The target is a bacterial protein containing a CobQ/CobB/MinD/ParA nucleotide-binding domain.

Target sequence: MKTIVLLNSKGGVGKSNITRHLAVAAEQEKSGSAVLCDTDPQGSLADWWNAREAETPQLATIALSDFKAKIQVIASSFRYMFVDTAASDAEPYTEVLEQADLIIIPVQPSPDDVRSLSRLTLPVVKASGKPFLFVLSKARQGTELLVSTMAALSEHGIVCPTIIAQREGYAKASLSGSTLLEEEPNGKGADEMRELWKYMKSRIDEKNNSSKKKEALNV

Starting sequence of the 64-residue minibinder: SEEELQKAKKRVEKRVVKMEEKIEKTEDSEEKERKSLSLAVFKILSAGIKDAKKLERLADKYLS

Predicted complex (target, then binder):
Amino acid sequence: MKTIVLLNSKGGVGKSNITRHLAVAAEQEKSGSAVLCDTDPQGSLADWWNAREAETPQLATIALSDFKAKIQVIASSFRYMFVDTAASDAEPYTEVLEQADLIIIPVQPSPDDVRSLSRLTLPVVKASGKPFLFVLSKARQGTELLVSTMAALSEHGIVCPTIIAQREGYAKASLSGSTLLEEEPNGKGADEMRELWKYMKSRIDEKNNSSKKKEALNV
Amino acid sequence: SEEELQKAKKRVEKRVVKMEEKIEKTEDSEEKERKSLSLAVFKILSAGIKDAKKLERLADKYLS
Repeated sequence: MKTIVLLNSKGGVGKSNITRHLAVAAEQEKSGSAVLCDTDPQGSLADWWNAREAETPQLATIALSDFKAKIQVIASSFRYMFVDTAASDAEPYTEVLEQADLIIIPVQPSPDDVRSLSRLTLPVVKASGKPFLFVLSKARQGTELLVSTMAALSEHGIVCPTIIAQREGYAKASLSGSTLLEEEPNGKGADEMRELWKYMKSRIDEKNNSSKKKEALNV
Repeated sequence: SEEELQKAKKRVEKRVVKMEEKIEKTEDSEEKERKSLSLAVFKILSAGIKDAKKLERLADKYLS
């Protein structure tokens, strides 16, 4: 099972929206492959899931203190786990990050959000030693702020070339326990989430292929 | 409804007890481990469910 952790201490950056869309994308590729993990019992992910008519992706509500033990129990049942984190201090998530195969950091193109990220989120993520990926969220193409934000983030790590735009459709789908992958499968929101899903997988596969290539060259 | 959810929880609790009894009576070690894992997965996935139909369908999948 591959564990993807969505982390940013700043609230309202679209963590839960990306989390549920990636899990639905995984389910559309293979039914039964994904589990959502909500680490905050008052999180929007649990509310979304309980409003949802479909039973997939599955939901696990796991306290931070139990994370390692409970992830070991469910690891054989799913291909992907997507972990949503609360908008709070990143340090309580250290044990969750130890289990991560990839950390996704959603970032809004805002000077305040970039400063918050550098102070509160990045020190914990870098200390984990885990691979991480920035994803621009609630963004508008062609703005100077977007370009300057991407340039600043590239100093710290890999930036996903696909942006997640600000779209009213995301909020509308959320109210009914749905996604744009389901409500508007041929729309721009669905396309950008599929591109993110494909890119995320390529980052995980690229690390695995590099490890295998390194071992195969060891004569 | 809340009433439907509470009724479903009571039915599911009975199924959990029956599954625990089946696990205790199972002699084959591989089958016992498989049943124990299925029950453990059910307890993790059911903890956040607030919909009676979803709860019972999850029980059908893992507590059979």

The site spans the target's helical residues Asp47, Trp49, Asn50, Lys70, Val73 and Ile74, a strand from Gln58 to Ile62, and loop residues including Arg52 to Glu55 and Phe78. The binder faces it with its second helix, its third helix and the loop between them.

All structures and outcomes here are computed, with each effect judged by comparing predicted interfaces rather than by measurement. Each variant adds mutations to the reference, the best design so far, which is initially the starting sequence.

Q: What does A40M/V41S/L45V do to the starting design?

A: It is predicted to diminish binding sharply. In the reference, binder Val41 rests against the target's Ile74, and Leu45 against its Gln58, Ala60 and Phe78. The variant yields no reliable bound structure, perhaps because serine and valine offer less nonpolar surface.

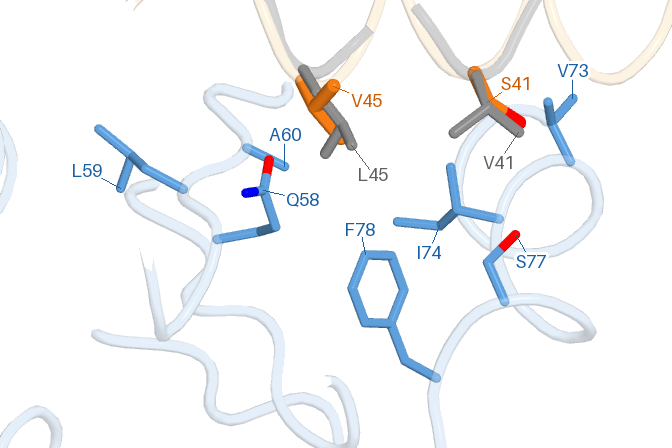
L45V and V41S near the target's Ala60, Ile74 and Phe78, with old side chains gray, new ones orange and target residues blue. These views use one predicted model apiece and draw its polar contacts as dashes; a bond that most other predictions lack is treated as absent in the text.

Q: How does A40M/G48Y/K50Y fare?

A: It comes out far behind in the prediction. Binder Met40 reaches the target's Val73, Tyr48 meets its Pro41 and Thr61, and the backbone hydrogen bonds to its Asn50 survive. However, binder Leu45 leaves the target's Phe78, so the added bulk may disturb the fit.

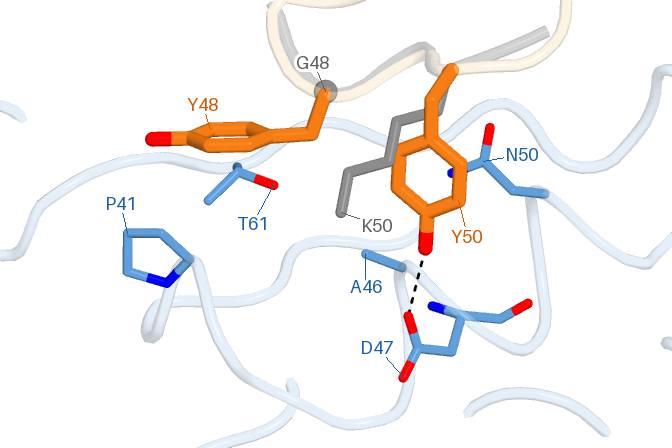
G48Y and K50Y beside the target's Pro41, Asn50 and Thr61.

Q: What follows from A40F/V41S/I44K?

A: Predicted binding falls steeply, and the binder cannot be placed with confidence. Its original Ile44 nestles among the target's Ile62, Lys70, Val73 and Ile74. A lysine would plausibly suit this mostly nonpolar patch poorly, with another positive charge nearby.

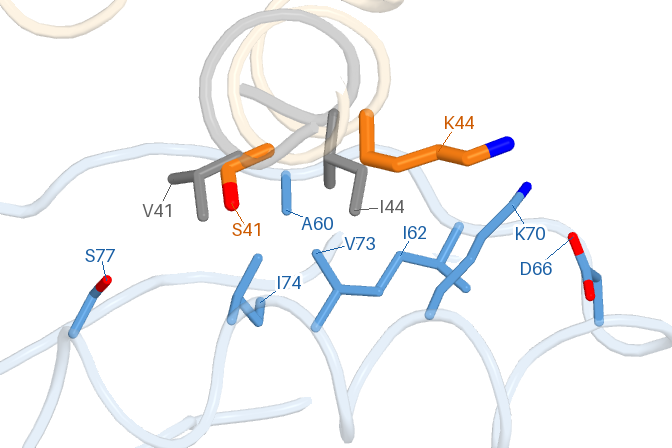
I44K and V41S facing the target's Ile62, Lys70, Val73 and Ile74.

Q: What about I44V/L58Q?

A: The prediction is essentially unchanged, and the reference stays. Binder Val44 keeps the target's Ile62, Val73 and Ile74 but lets go of Lys70, while the binder's new Gln58 hydrogen-bonds to the target's Gln58. Binder Val41 replaces Leu37 against Val73. Gains and losses may cancel.

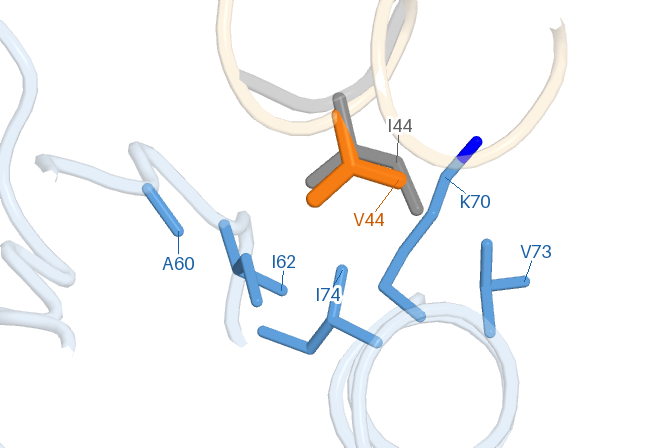
I44V among the target's Ile62, Lys70, Val73 and Ile74.

Q: Where does A40G/R57N land?

A: This pair is predicted to boost binding and becomes the reference. Binder Asn57 hydrogen-bonds to the target's Glu55, where arginine made a salt bridge. Gly40, like alanine, only grazes the target's Val73, but binder Ile44 now also reaches the target's Ala60. The helix may sit more snugly, though either mutation could be responsible.

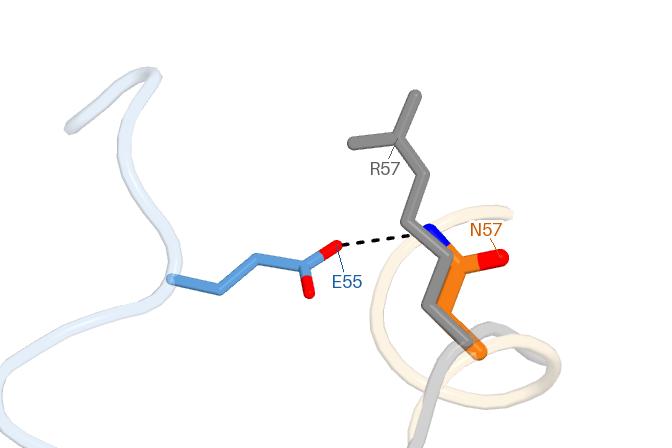
R57N next to the target's Glu55.

Q: What is the effect of G48S/I49H/K50L?

A: The variant comes out behind in the prediction. Binder Ser48 adds contact with the target's Leu59 and a hydrogen bond to its Thr61, and His49 stays against its Trp49. Leucine, however, cannot keep the salt bridge that binder Lys50 makes with the target's Asp47 in the current reference, a loss that may outweigh the additions.

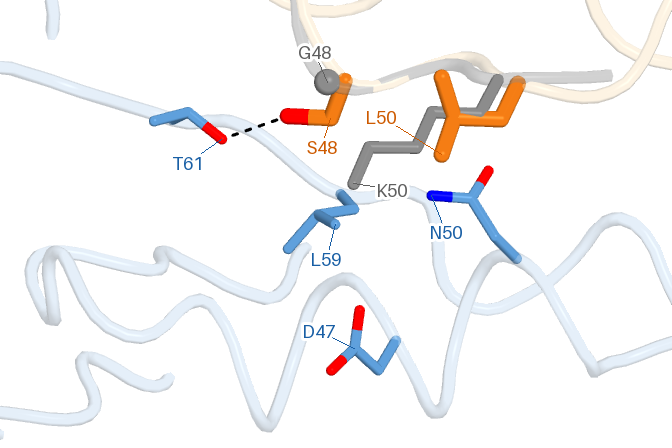
G48S and K50L near the target's Asp47, Asn50, Leu59 and Thr61.

Q: How does D51E/Y62F compare?

A: It is predicted to diminish binding. Binder position 51 skims the target's Asn50 with either side chain, and position 62 loses only a faint touch on the target's Phe78. These contacts do not explain the result.

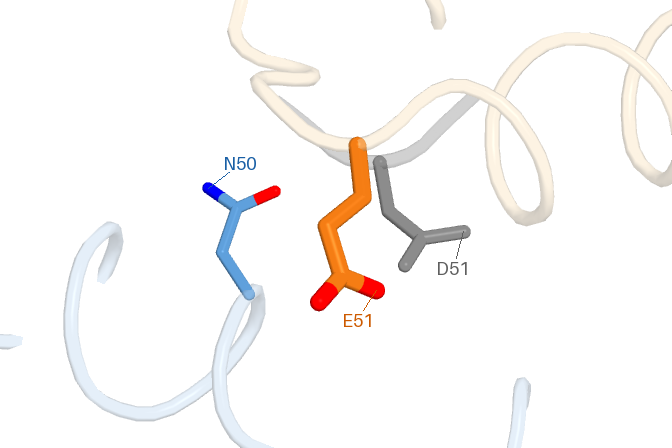
D51E beside the target's Asn50.

Q: What happens with L37V/D51G/K54R?

A: In the prediction, it falls behind. Binder Arg54 keeps lysine's hydrogen bonds to the backbone of the target's Trp49 and Arg52, adding one to Ala54 and a salt bridge to Glu55. Meanwhile, the shorter Val37 loosens its hold on the target's Val73, and Gly51 may make the binder's loop too flexible.

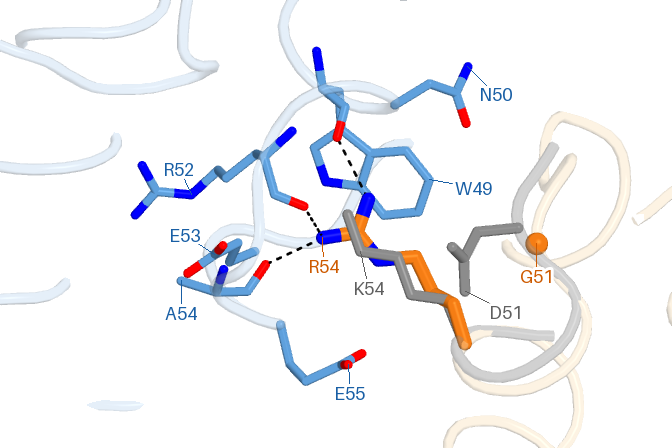
K54R and D51G near the target's Trp49, Arg52, Ala54 and Glu55.

Q: What comes of V41I/L45I?

A: Binding is predicted to diminish greatly. Binder Ile41 still meets the target's Ile74, and Ile45 its Gln58 and Phe78, but both Ile45 and Ile44 lose the target's Ala60. Isoleucine branches closer to the backbone than leucine, so shape may matter here as much as hydrophobicity.

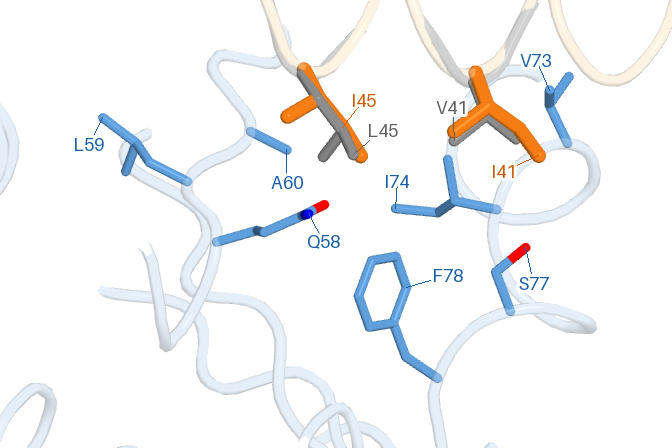
L45I and V41I facing the target's Gln58, Ala60, Ile74 and Phe78.

Q: How does E3A/K50R/K53R perform?

A: It comes out ahead in the prediction and is carried forward as the reference. Binder Lys53 had no lasting target contact, whereas Arg53 forms salt bridges with the target's Glu53 and Glu55 and a hydrogen bond to the Glu53 backbone. Binder Arg50 preserves the bridge to the target's Asp47, and position 3 stays off the interface. Arginine's broad charged tip at position 53 is the likeliest source of the gain, although it is not tested alone.

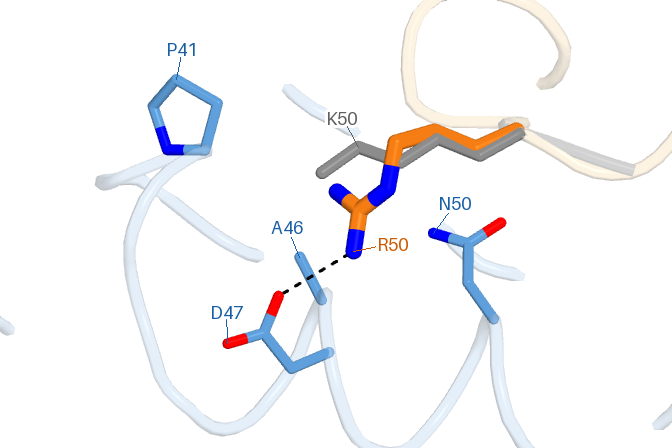
K50R beside the target's Asp47 and Asn50.

Q: What does A47R/R50M bring?

A: A large drop in predicted binding. Binder Arg47 merely brushes the target's Thr61, as alanine did. Met50 retains the contacts with the target's Asn50 but has no charge to pair with its Asp47. Binder Ile44 and Lys54 also slip off the target's Ala60 and Glu55, respectively.

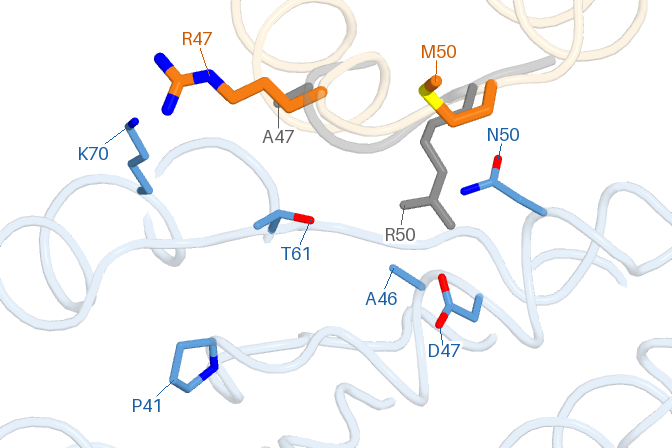
R50M and A47R near the target's Asp47, Asn50 and Thr61.

Q: And G40S/K54E?

A: The pair trails far behind in the prediction, with no dependable complex. In the reference, binder Lys54 donates hydrogen bonds to the backbone of the target's Trp49 and Arg52. Glutamate's side chain cannot do so, and would probably be repelled by the target's Glu55.

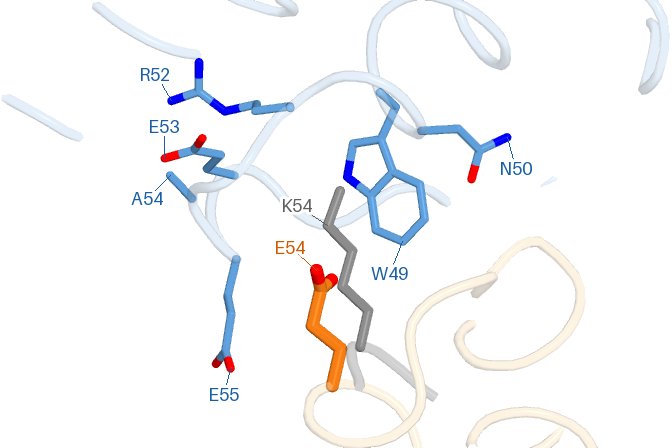
K54E facing the target's Trp49, Arg52 and Glu55.

Q: Where does L37F/L45V/R53Y rank?

A: Far behind the reference in the prediction. Binder Phe37 only grazes the target's Val73, Val45 loses its Phe78 and scarcely reaches Ala60, and Tyr53 gives up the salt bridges to its Glu53 and Glu55. Nonpolar and charged contacts weaken together, so no single cause stands out.

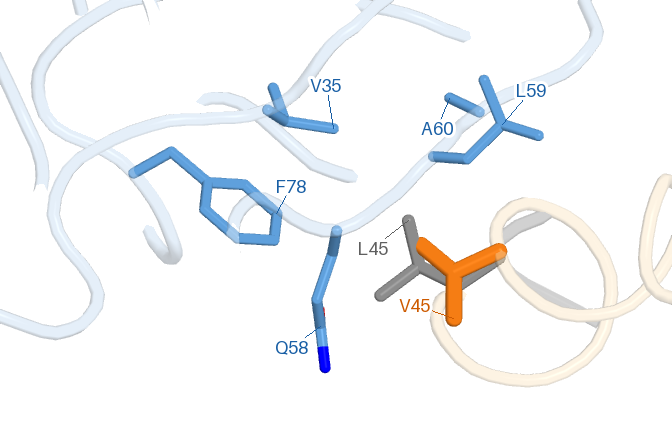
L45V near the target's Gln58, Ala60 and Phe78.

Q: What results from I44E/L45V?

A: These mutations are predicted to diminish binding severely. Binder Glu44 gains a salt bridge with the target's Lys70 but loses Ala60 and Ile62, while Val45 keeps only Phe78. Binder Leu37 and Val41 also leave the target's Val73. The new charge pair apparently cannot make up for the lost nonpolar contact.

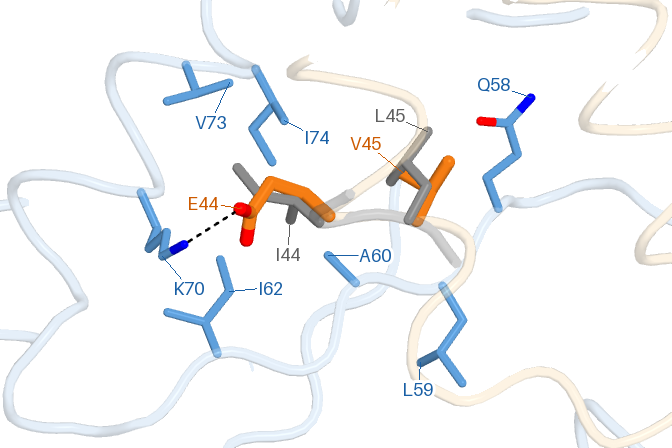
I44E and L45V facing the target's Ala60, Ile62, Lys70 and Val73.

Q: How does R50M/K61R turn out?

A: The prediction puts it far behind. Binder position 61 remains at the fringe of the target's Gln58, while Met50 again forfeits the bridge to the target's Asp47, and binder Ile44 again loses Ala60. Both variants carrying R50M fall heavily, which suggests that the positive charge matters.

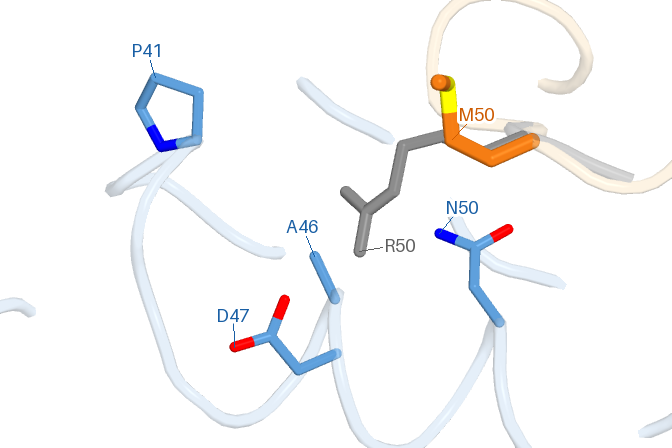
R50M beside the target's Asp47 and Asn50.

Q: What is the outcome of G48A/R53L/L58V?

A: Predicted binding drops sharply, and no trustworthy bound arrangement emerges. Leucine cannot reproduce binder Arg53's salt bridges with the target's Glu53 and Glu55. Alanine may also strain the binder's loop where Gly48 hydrogen-bonds through its backbone to the target's Asn50.

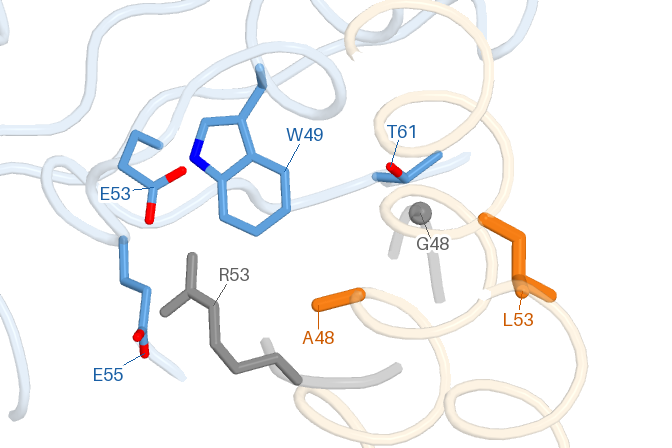
G48A and R53L, laid onto the earlier design's pose, near the target's Trp49, Glu53, Glu55 and Thr61.

Q: What does I49M/K54Y change?

A: It is predicted to diminish binding markedly. Neither new residue holds the target's Trp49, and binder Tyr54 lacks lysine's hydrogen bonds to the target backbone. Binder Gly48 and Arg50 lose their hydrogen bonds to the target's Asn50, and the bridge to Asp47 breaks, suggesting that positions 49 and 54 help seat the whole loop.

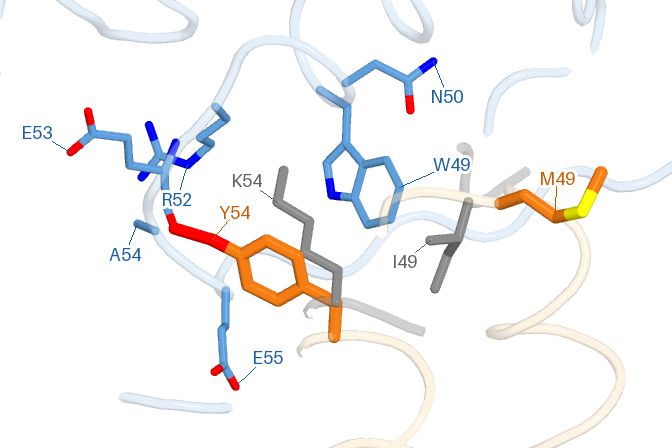
K54Y and I49M near the target's Trp49, Asn50, Arg52 and Glu55.

The best design overall carries E3A/A40G/K50R/K53R/R57N. It comes out far ahead of the start in the prediction, with a confidently modelled interface.

Final sequence: SEAELQKAKKRVEKRVVKMEEKIEKTEDSEEKERKSLSLGVFKILSAGIRDARKLENLADKYLS

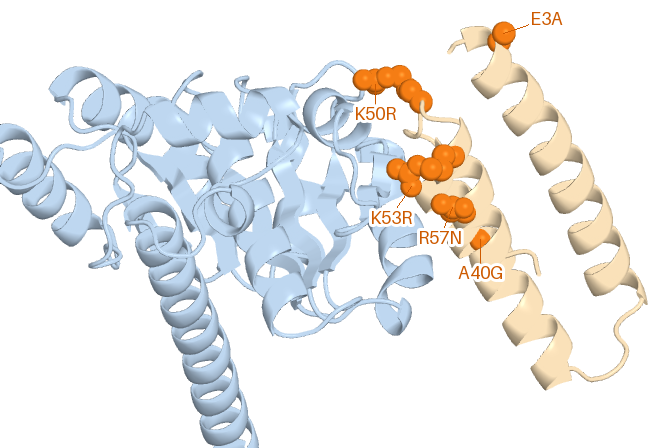
The final complex, with the target pale blue, the binder pale orange and side chains that differ from the start as orange spheres.

The predictions favor a closely fitted nonpolar face on the binder's second helix. Leu37 and Val41 cover the target's Val73 and Ile74, Ile44 fills the patch around its Ala60, Ile62 and Val73, and Leu45 spans its Ala60 and Phe78. Valine appears tolerable at binder position 44, and the best design has glycine at 40.

Beside that face, the predictions favor positive charges and hydrogen-bond donors. On the binder, Arg50 pairs with the target's Asp47, Arg53 with its Glu53 and Glu55, Lys54 with the backbone of its Trp49 and Arg52, and Asn57 with its Glu55. In the binder's loop, Gly48 bonds to the target's Asn50, and Ile49 lies against its Trp49.

Because mutations come in groups, the cautions are inferences. The predictions favor avoiding charge at binder position 44, valine or isoleucine at 45, larger residues at 48, and loss of positive charge at 50, 53 or 54. Added contacts seldom appear to pay when established ones are given up.